How can a small protein hold on to a surface that mixes small nonpolar side chains, charged groups and exposed backbone? This site on phosphoglycolate phosphatase from an unclassified Fibrobacter spreads all three across helices and loops. Covering a nonpolar patch releases ordered water, but any polar group buried along with it needs a new partner.

The target sequence is: MPNALIFDLDGTLWDTVAPLTLIWNQVFERNNTGKVISEDDLRNVMGKNLQEIGRIYFPDMAEERRADIFSQCAVAHCAYLKEHGAPLFFEKSFMEQLAAKYELFIVSNCPCGYIEAFLESQNLQKCFKDYEMSGRTGKSKGENIKAVMERNGCQNSVYIGDTVGDETAARAAGIPFIHAAYGFGTAENPDAVIQNLNELPEILEKIF

The starting design, a helical minibinder of 69 residues, is: PEWFDNLTPAEREILELQMAQFQRIMDEEGLDDDDEFLAYFEYYGGYEDYAYAYFLYRAYRRYLRRRRR

Predicted structure:
């Protein structure tokens, strides 16, 4: 049985800041909000949920209108990513080499369809054996990690993610956590830290 | 909302997939109203973006009812 690598998506495998900024500005404009954000504005709120971001960007707007605007953002964003993708944190050939040695999985807190958009836009379906998302299950990230491990018979697994939420999920699933320091968040006590994905092979020899 | 009529084909596919999955969870768990929906997702999925998913789901149900004639 190959050892398993389970990845978060945004901030770990791809950087969605540029496409997200583009799509949100289009939605903000057609809803006459008067708001225009930069990529740096978006980086400053990465890791927050949409309600928090909405209160930051539109503090005087009614909650129902914020919900309507950000629902448009979510649908348009997922559709855009499926067609256009986003910048990867890795060369495709690297992930193919990793898939030849390890079983690769994705578990993310994302809406249904989002992981498929990643895999299709990047043509990476053959690299990843399975995936799961909160939008499909309604379950926590840690529960979804356990589910993927159990249904695939994984014996030795690690979780790679960029936030404290990823660290918490890995702990709940009972597996080591590798912190992607190049992403959007921080970690408290990771089992290892990588500054880019190319560092994984050497670190994995120590973990496994 | 009126933007449901103006979706691109890709956007409509994504919306319909997501709403079908929410409906499936609601049906399987016996969740009949808004408070049950929010409590389920606070308990099992964490309360991140699910409040906005709740608004979208309600809006979509209203949209479907208006189109059934």
């Amino acid at each position: 049985m190959p050892n398993a690598l389970i990845f978060d998506l945004d901030g770990t495998l791809w950087d969605t800041v540029a496409p997200l900024t583009l799509i949100w500005n289009q939605v903000f404009e057609r809803n006459n909000t008067g708001k225009v954000i930069s990529e740096d504005d978006l980086r400053n709120v990465m890791g927050k949920n949409l309600q928090e971001i909405g209160r930051i960007y539109f503090p005087d707007m009614a909650e129902e209108r914020r919900a309507d605007i950000f629902s448009q953002c979510a649908v348009a964003h997922c559709a855009y990513l499926k067609e256009h993708g986003a910048p990867l944190f890795f060369e495709k050939s690297f992930m193919e080499q990793l898939a030849a040695k390890y079983e690769l999985f994705i578990v993310s807190n994302c809406p249904c369809g989002y992981i498929e958009a990643f895999l299709e836009s990047q043509n990476l379906q053959k690299c990843f054996k399975d995936y799961e998302m909160s939008g499909r299950t309604g379950k926590s990230k840690g529960e979804n990690i356990k589910a993927v491990m159990e249904r695939n018979g994984c014996q030795n697994s690690v979780y790679i993610g960029d936030t404290v939420g990823d660290e918490t999920a890995a702990r709940a699933a009972g597996i080591p956590f590798i912190h992607a320091a190049y992403g959007f968040g921080t970690a408290e006590n990771p089992d290892a830290v990588i500054q880019n994905l190319n560092e994984l092979p050497e670190i994995l020899e120590k973990i496994f | 909302p009126e933007w449901f009529d103006n979706l691109t084909p890709a956007e409509r596919e994504i919306l319909e997939l997501q709403m079908a999955q929410f409906q499936r969870i609601m049906d399987e768990e016996g969740l009949d109203d808004d408070d049950e929906f929010l409590a389920y997702f606070e308990y099992y999925g964490g309360y991140e973006d699910y409040a906005y998913a709740y608004f979208l789901y309600r809006a979509y149900r209203r949209y479907l009812r208006r189109r059934r004639r």

All structures and effects on binding here are computed rather than measured. Each step makes substitutions in the parent sequence, meaning the best binder so far, and residues belong to the binder unless identified as the target's.

Do W3L and Y44Q make this binder stickier to the target? No, it is predicted to be less sticky. In helix 1, W3 hydrogen-bonds to target D68 and lies against target S71, Q72 and V75. Leucine, smaller and without a side-chain donor, keeps only target S71 and Q72. In helix 3, Y44 rests on target K139 and shares a backbone hydrogen bond with target S140, which Q44 merely grazes. The whole binder also shifts, making the cause hard to assign.

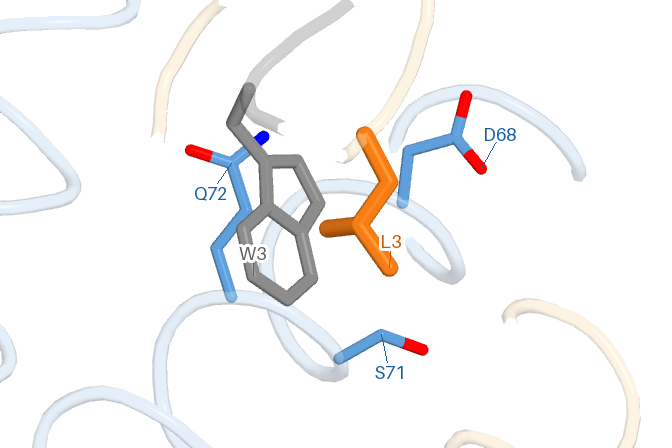
W3L near target D68, S71 and Q72, with the old binder laid onto the new pose, the old side chain gray, the new one orange and target residues blue. Only one of the repeated predictions is pictured each time, with dashes for its possible hydrogen bonds; the text counts only contacts that most of the models share.

How would E11D and F41V change the binder's engagement with the target? They greatly weaken predicted engagement. E11 in helix 2 spans target V75, A76 and A79, whereas aspartate, one methylene shorter, reaches only the valine. F41 in helix 3 covers target G138, while V41 finds no lasting contact. Both side chains may simply be too short.

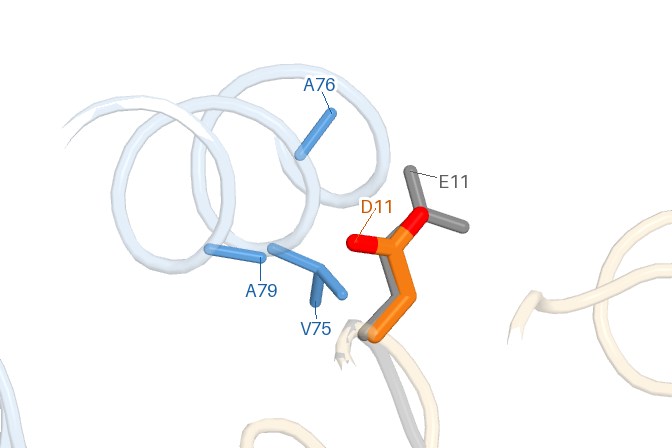
E11D beside target V75, A76 and A79.

Which direction does affinity for the target move with Y44Q and Y52L? Nowhere much; predicted affinity stays about level, and the parent sequence is retained. Q44 only brushes the target around K139. In helix 4, Y52 hydrogen-bonds to target E63 and nestles among target L50, Q51, R66, A67 and F70. Leucine loses that bond but keeps the nonpolar partners and adds target S71, suggesting that hydrophobic coverage matters more here than the hydroxyl.

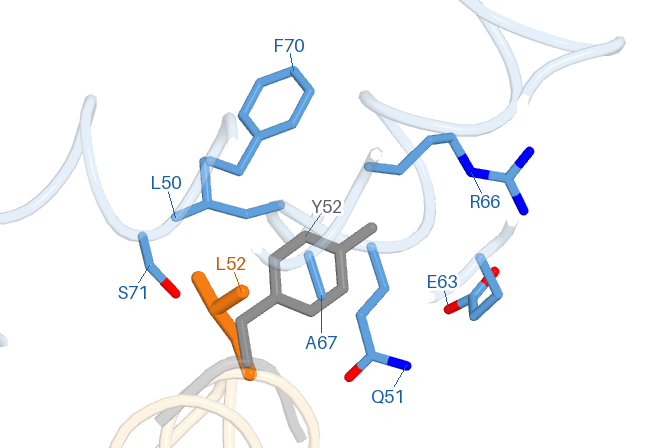
Y52L among target L50, Q51, E63, R66, A67, F70 and S71.

What do L7W and D49T do to complex formation? It is predicted to be disfavoured. Tryptophan at loop position 7 firms up a faint contact with target V75. In helix 4, however, D49 lies against target L50 and hydrogen-bonds to its backbone, while T49 only skims target N109, C110 and P111. W3 also loses its bond to target D68, so the polar losses may outweigh the added packing.

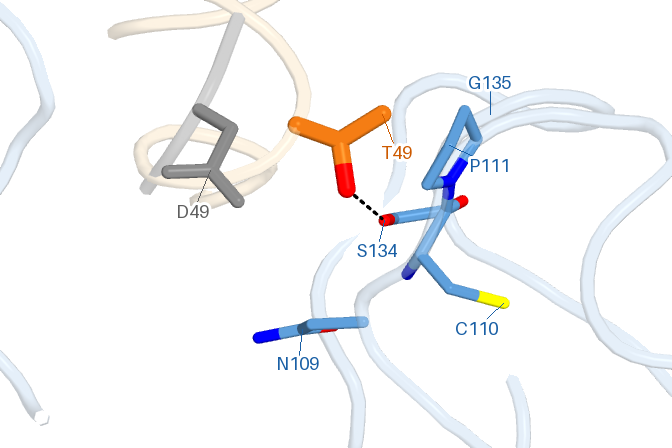
D49T near target N109, C110, P111, S134 and G135, with the old binder laid onto the new pose.

How do Y44D and Y52G alter the interaction between binder and target? The modelled interaction is diminished. D44 makes no stable contact, and G52, lacking a side chain, gives up nearly all the tyrosine's packing. D49 also lets go of target L50. Since leucine is tolerated at position 52, lost nonpolar bulk is a plausible cause, though D44 may contribute.

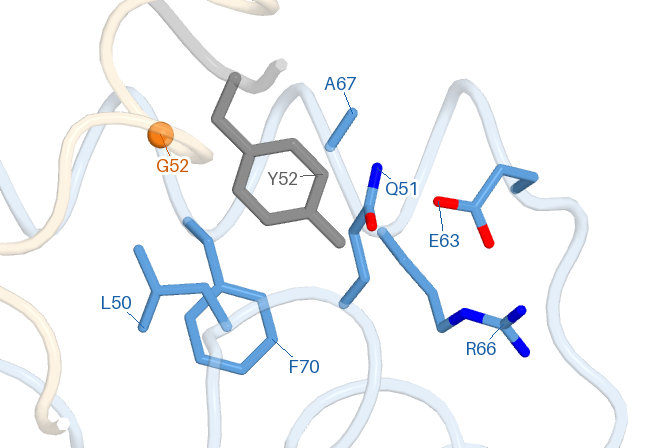
Y52G among target L50, Q51, E63, R66, A67 and F70.

Do E11F and F41T damage binding to the target? They do; predicted binding suffers badly. F11 touches target V75 and A76 but misses target A79, and T41 leaves target G138. A10 and I14 gain packing, yet W3 and D49 lose their hydrogen bonds. Both steps that put a small branched residue at position 41 fare very poorly, which hints that a flat ring suits the exposed glycine, but both also replace E11.

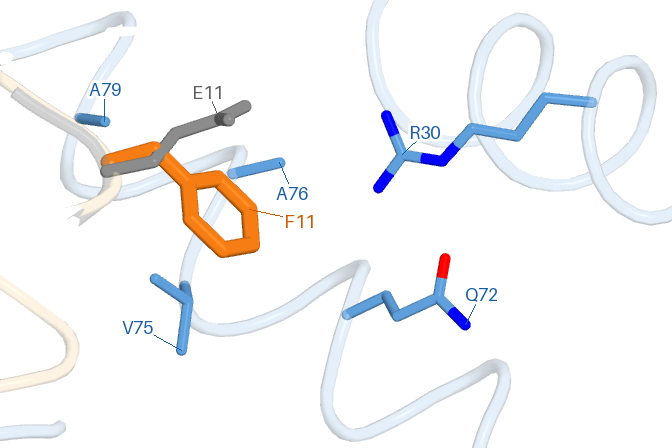
E11F with target R30, Q72, V75, A76 and A79.

Do W3N and D49T make the binder stickier? No, it is expected to be less sticky. N3 hydrogen-bonds to target D68 and Q72 but lacks the indole's spread over target S71 and V75. T49 trades the backbone bond to target L50 for contact with target S134. E11 gains a salt bridge to target R30 as E13 loses one to target K82. Polar contacts, which compete with water, may be poor compensation for a broad ring.

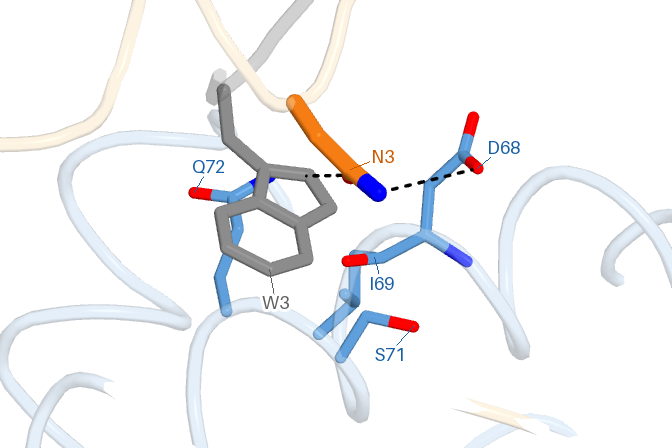
W3N near target D68, I69, S71 and Q72, with the old binder laid onto the new pose.

How would E11L and Y52S change engagement with the target? They sharply weaken computed engagement. The variant cannot be placed reliably on the target, so its contacts offer no explanation. Serine presumably cannot cover target L50, A67 and F70 as tyrosine or leucine does, but replacing E11 could matter too.

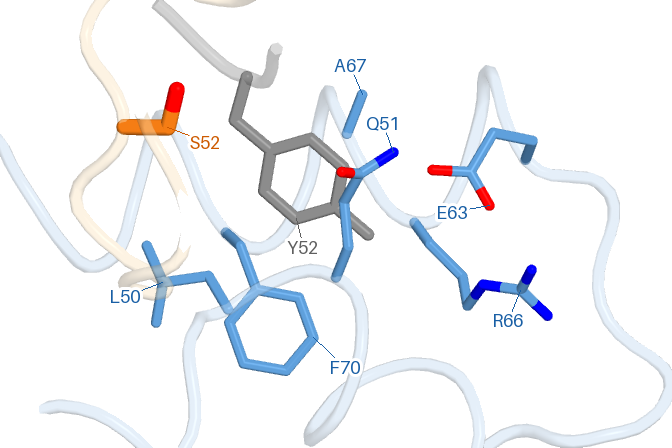
Y52S near target L50, Q51, E63, R66, A67 and F70, with the variant laid onto the earlier design's pose.

Which way does affinity move with I14V and F37L? Upward, by prediction, and this variant becomes the parent sequence. In helix 2, V14 keeps isoleucine's contacts with target C78 and A79 and adds target V75. Position 37 in helix 3 has no persistent target contact before or after. Some packing by L15 and Q18 disappears, but Q18 and Y40 gain hydrogen bonds to the backbone of target G135 and T137, respectively. The smaller side chains may let the helices settle better, although neither can be credited alone.

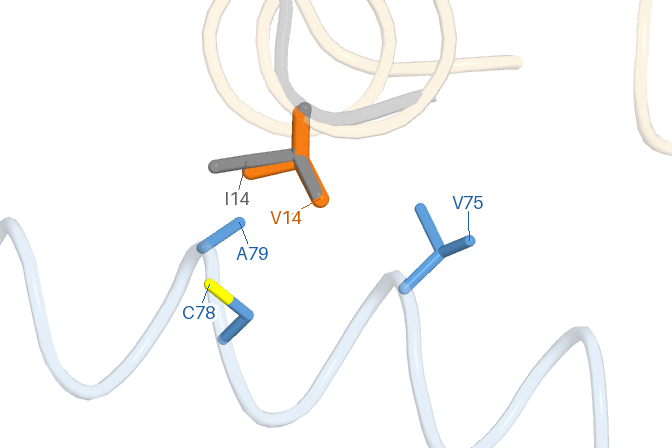
I14V against target V75, C78 and A79.

What is the outcome of Q18F and L56T for complex formation? It is predicted to be disfavoured. Q18 in helix 2 hydrogen-bonds to the backbone of target C112 and G135. Phenylalanine cannot, and instead leans on target V75, P111 and C112. In helix 4, T56 keeps leucine's contact with target S71 and adds a hydrogen bond to it, while Y52 loses its bond to target E63. Leaving backbone groups without a polar partner may cost more than the ring gains.

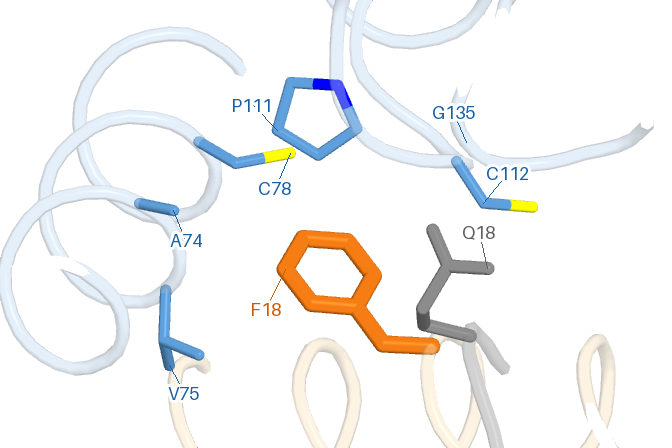
Q18F among target A74, V75, C78, P111, C112 and G135.

How do P1M and D49E alter the interaction? The predicted interaction is enhanced, and both substitutions enter the parent sequence. At the binder's N-terminus, flexible methionine settles against target D68, which proline hardly reaches. E49 keeps the negative charge but gives up the backbone bond to target L50, only brushing target N49 and N109. The new packing may help, but the contacts do not fully explain the gain.

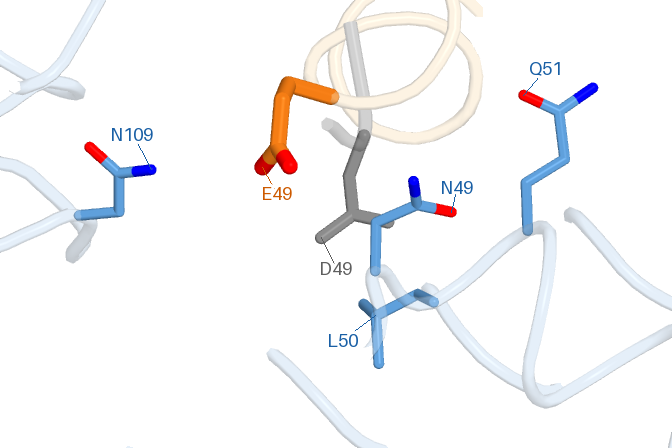
D49E near target N49, L50, Q51 and N109.

Do Q18I and E49H damage binding? They do; modelled binding suffers. I18 touches target C112 but forfeits both of glutamine's backbone bonds, and Q21 loses its bond to the backbone of target R136. H49 removes a negative charge and, like glutamate, makes only glancing contacts. Together with Q18F, this suggests that position 18 is better served by a polar side chain.

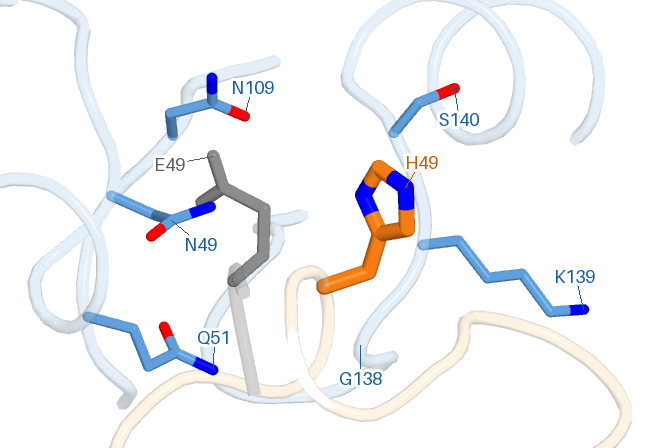
E49H with target N49, Q51, N109, G138, K139 and S140.

Do F22L and Y50K make the binder stickier? No, it is predicted to be far less sticky. In the parent sequence, Y50 of helix 4 covers target G138 and hydrogen-bonds to the backbone of target S134 and K139. Lysine only grazes target Q51. In helix 2, L22 loses a faint contact with target G135, while Q18 and Q21 each lose a backbone bond nearby. The network along this stretch of the target appears to loosen as a unit.

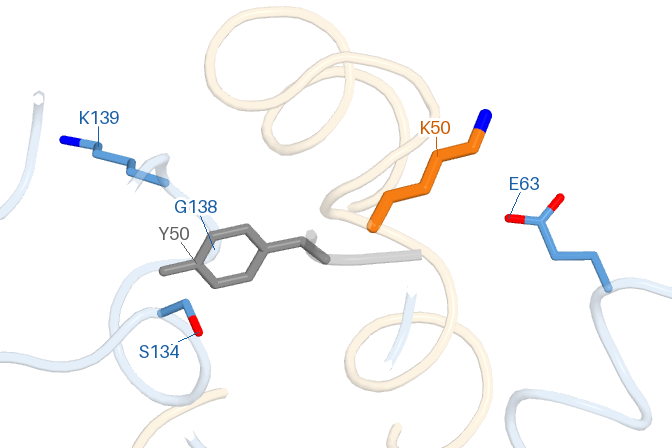
Y50K with target E63, S134, G138 and K139.

How would G46L and E48G change engagement? They weaken it in the prediction. E48 in helix 4 forms a salt bridge with target R55, which glycine exchanges for a backbone hydrogen bond to target Q51. Loop position 46 has no lasting target contact either way, and Q18 and Q21 again lose bonds to target G135 and R136. Besides the lost charge pair, removing a loop glycine and adding a helical one may unsettle the binder's shape.

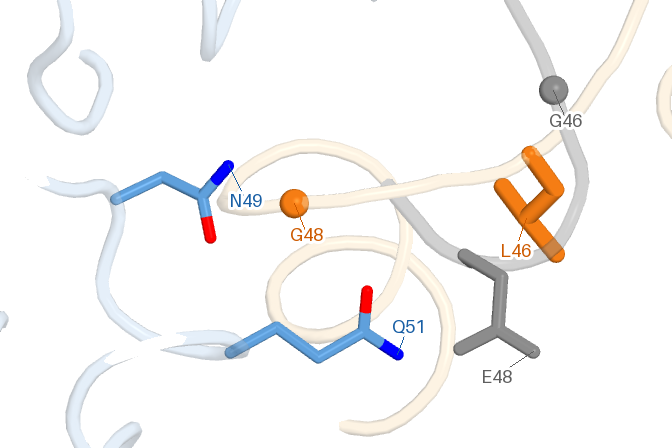
E48G and G46L with target N49 and Q51, the old binder laid onto the new pose.

Where does affinity go with Y44Q and F55M? Predicted affinity moves downward. Q44 still meets target K139 but lacks the backbone bond to target S140. In helix 4, M55 keeps phenylalanine's contact with target A67 and adds target E64, while Q21 loses its bond to target R136. Because Y44Q also appears in a neutral step, it cannot safely take all the blame.

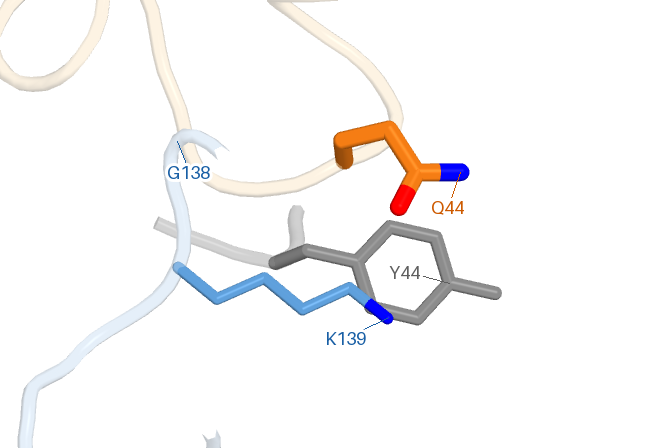
Y44Q beside target G138 and K139.

What do L7Y and Q21L mean for complex formation? It is predicted to be strongly disfavoured. Q21 in helix 2 lies against target C112 and R136 and hydrogen-bonds to the latter's backbone. Leucine touches target G135 and R136 without that bond. Y7 gains packing on target Q72 and V75, and N6 and E11 reach target R30, but M1 and W3 lose contacts with target D68. As with L7W, a large ring may disturb neighbouring W3.

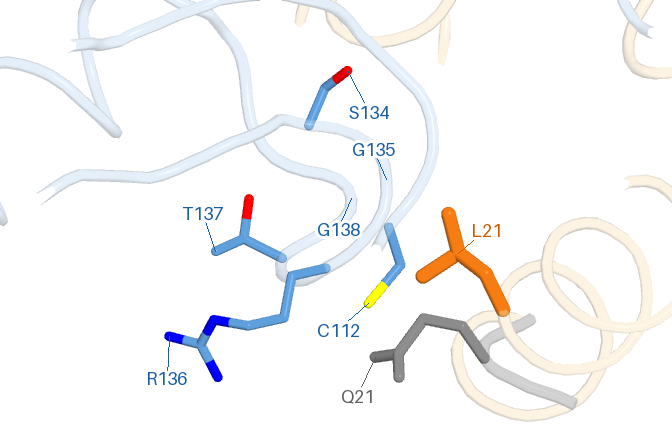
Q21L among target C112, S134, G135, R136, T137 and G138.

The best design overall carries P1M, I14V, F37L and D49E. It has a confidently modelled interface and is predicted to bind far better than the starting design.

Its sequence is: MEWFDNLTPAEREVLELQMAQFQRIMDEEGLDDDDELLAYFEYYGGYEEYAYAYFLYRAYRRYLRRRRR

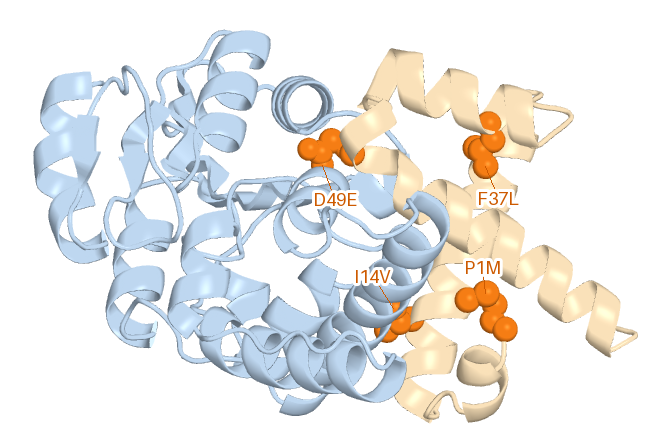
The whole final complex, with the target pale blue, the binder pale orange and side chains that differ from the start as orange spheres.

Along the target helix running from E63 to E83, the predictions favour close, well-sized packing: tryptophan at binder position 3, a long glutamate at 11, a compact valine at 14 and nonpolar bulk at 52, where tyrosine is retained and leucine appears tolerable. At target C112 and from target S134 to S140, they favour hydrogen bonds to backbone, supplied by binder Q18, Q21, Y40, Y44 and Y50, with the rings of Y40, F41 and Y50 covering target G138. They also favour binder E48 opposite target R55, and methionine at position 1 together with glutamate at 49.

They argue against nonpolar replacements for the two glutamines, small residues at binder positions 41 and 52, lysine at 50 and large rings at 7. Because the substitutions come in pairs, each single-position preference remains an inference.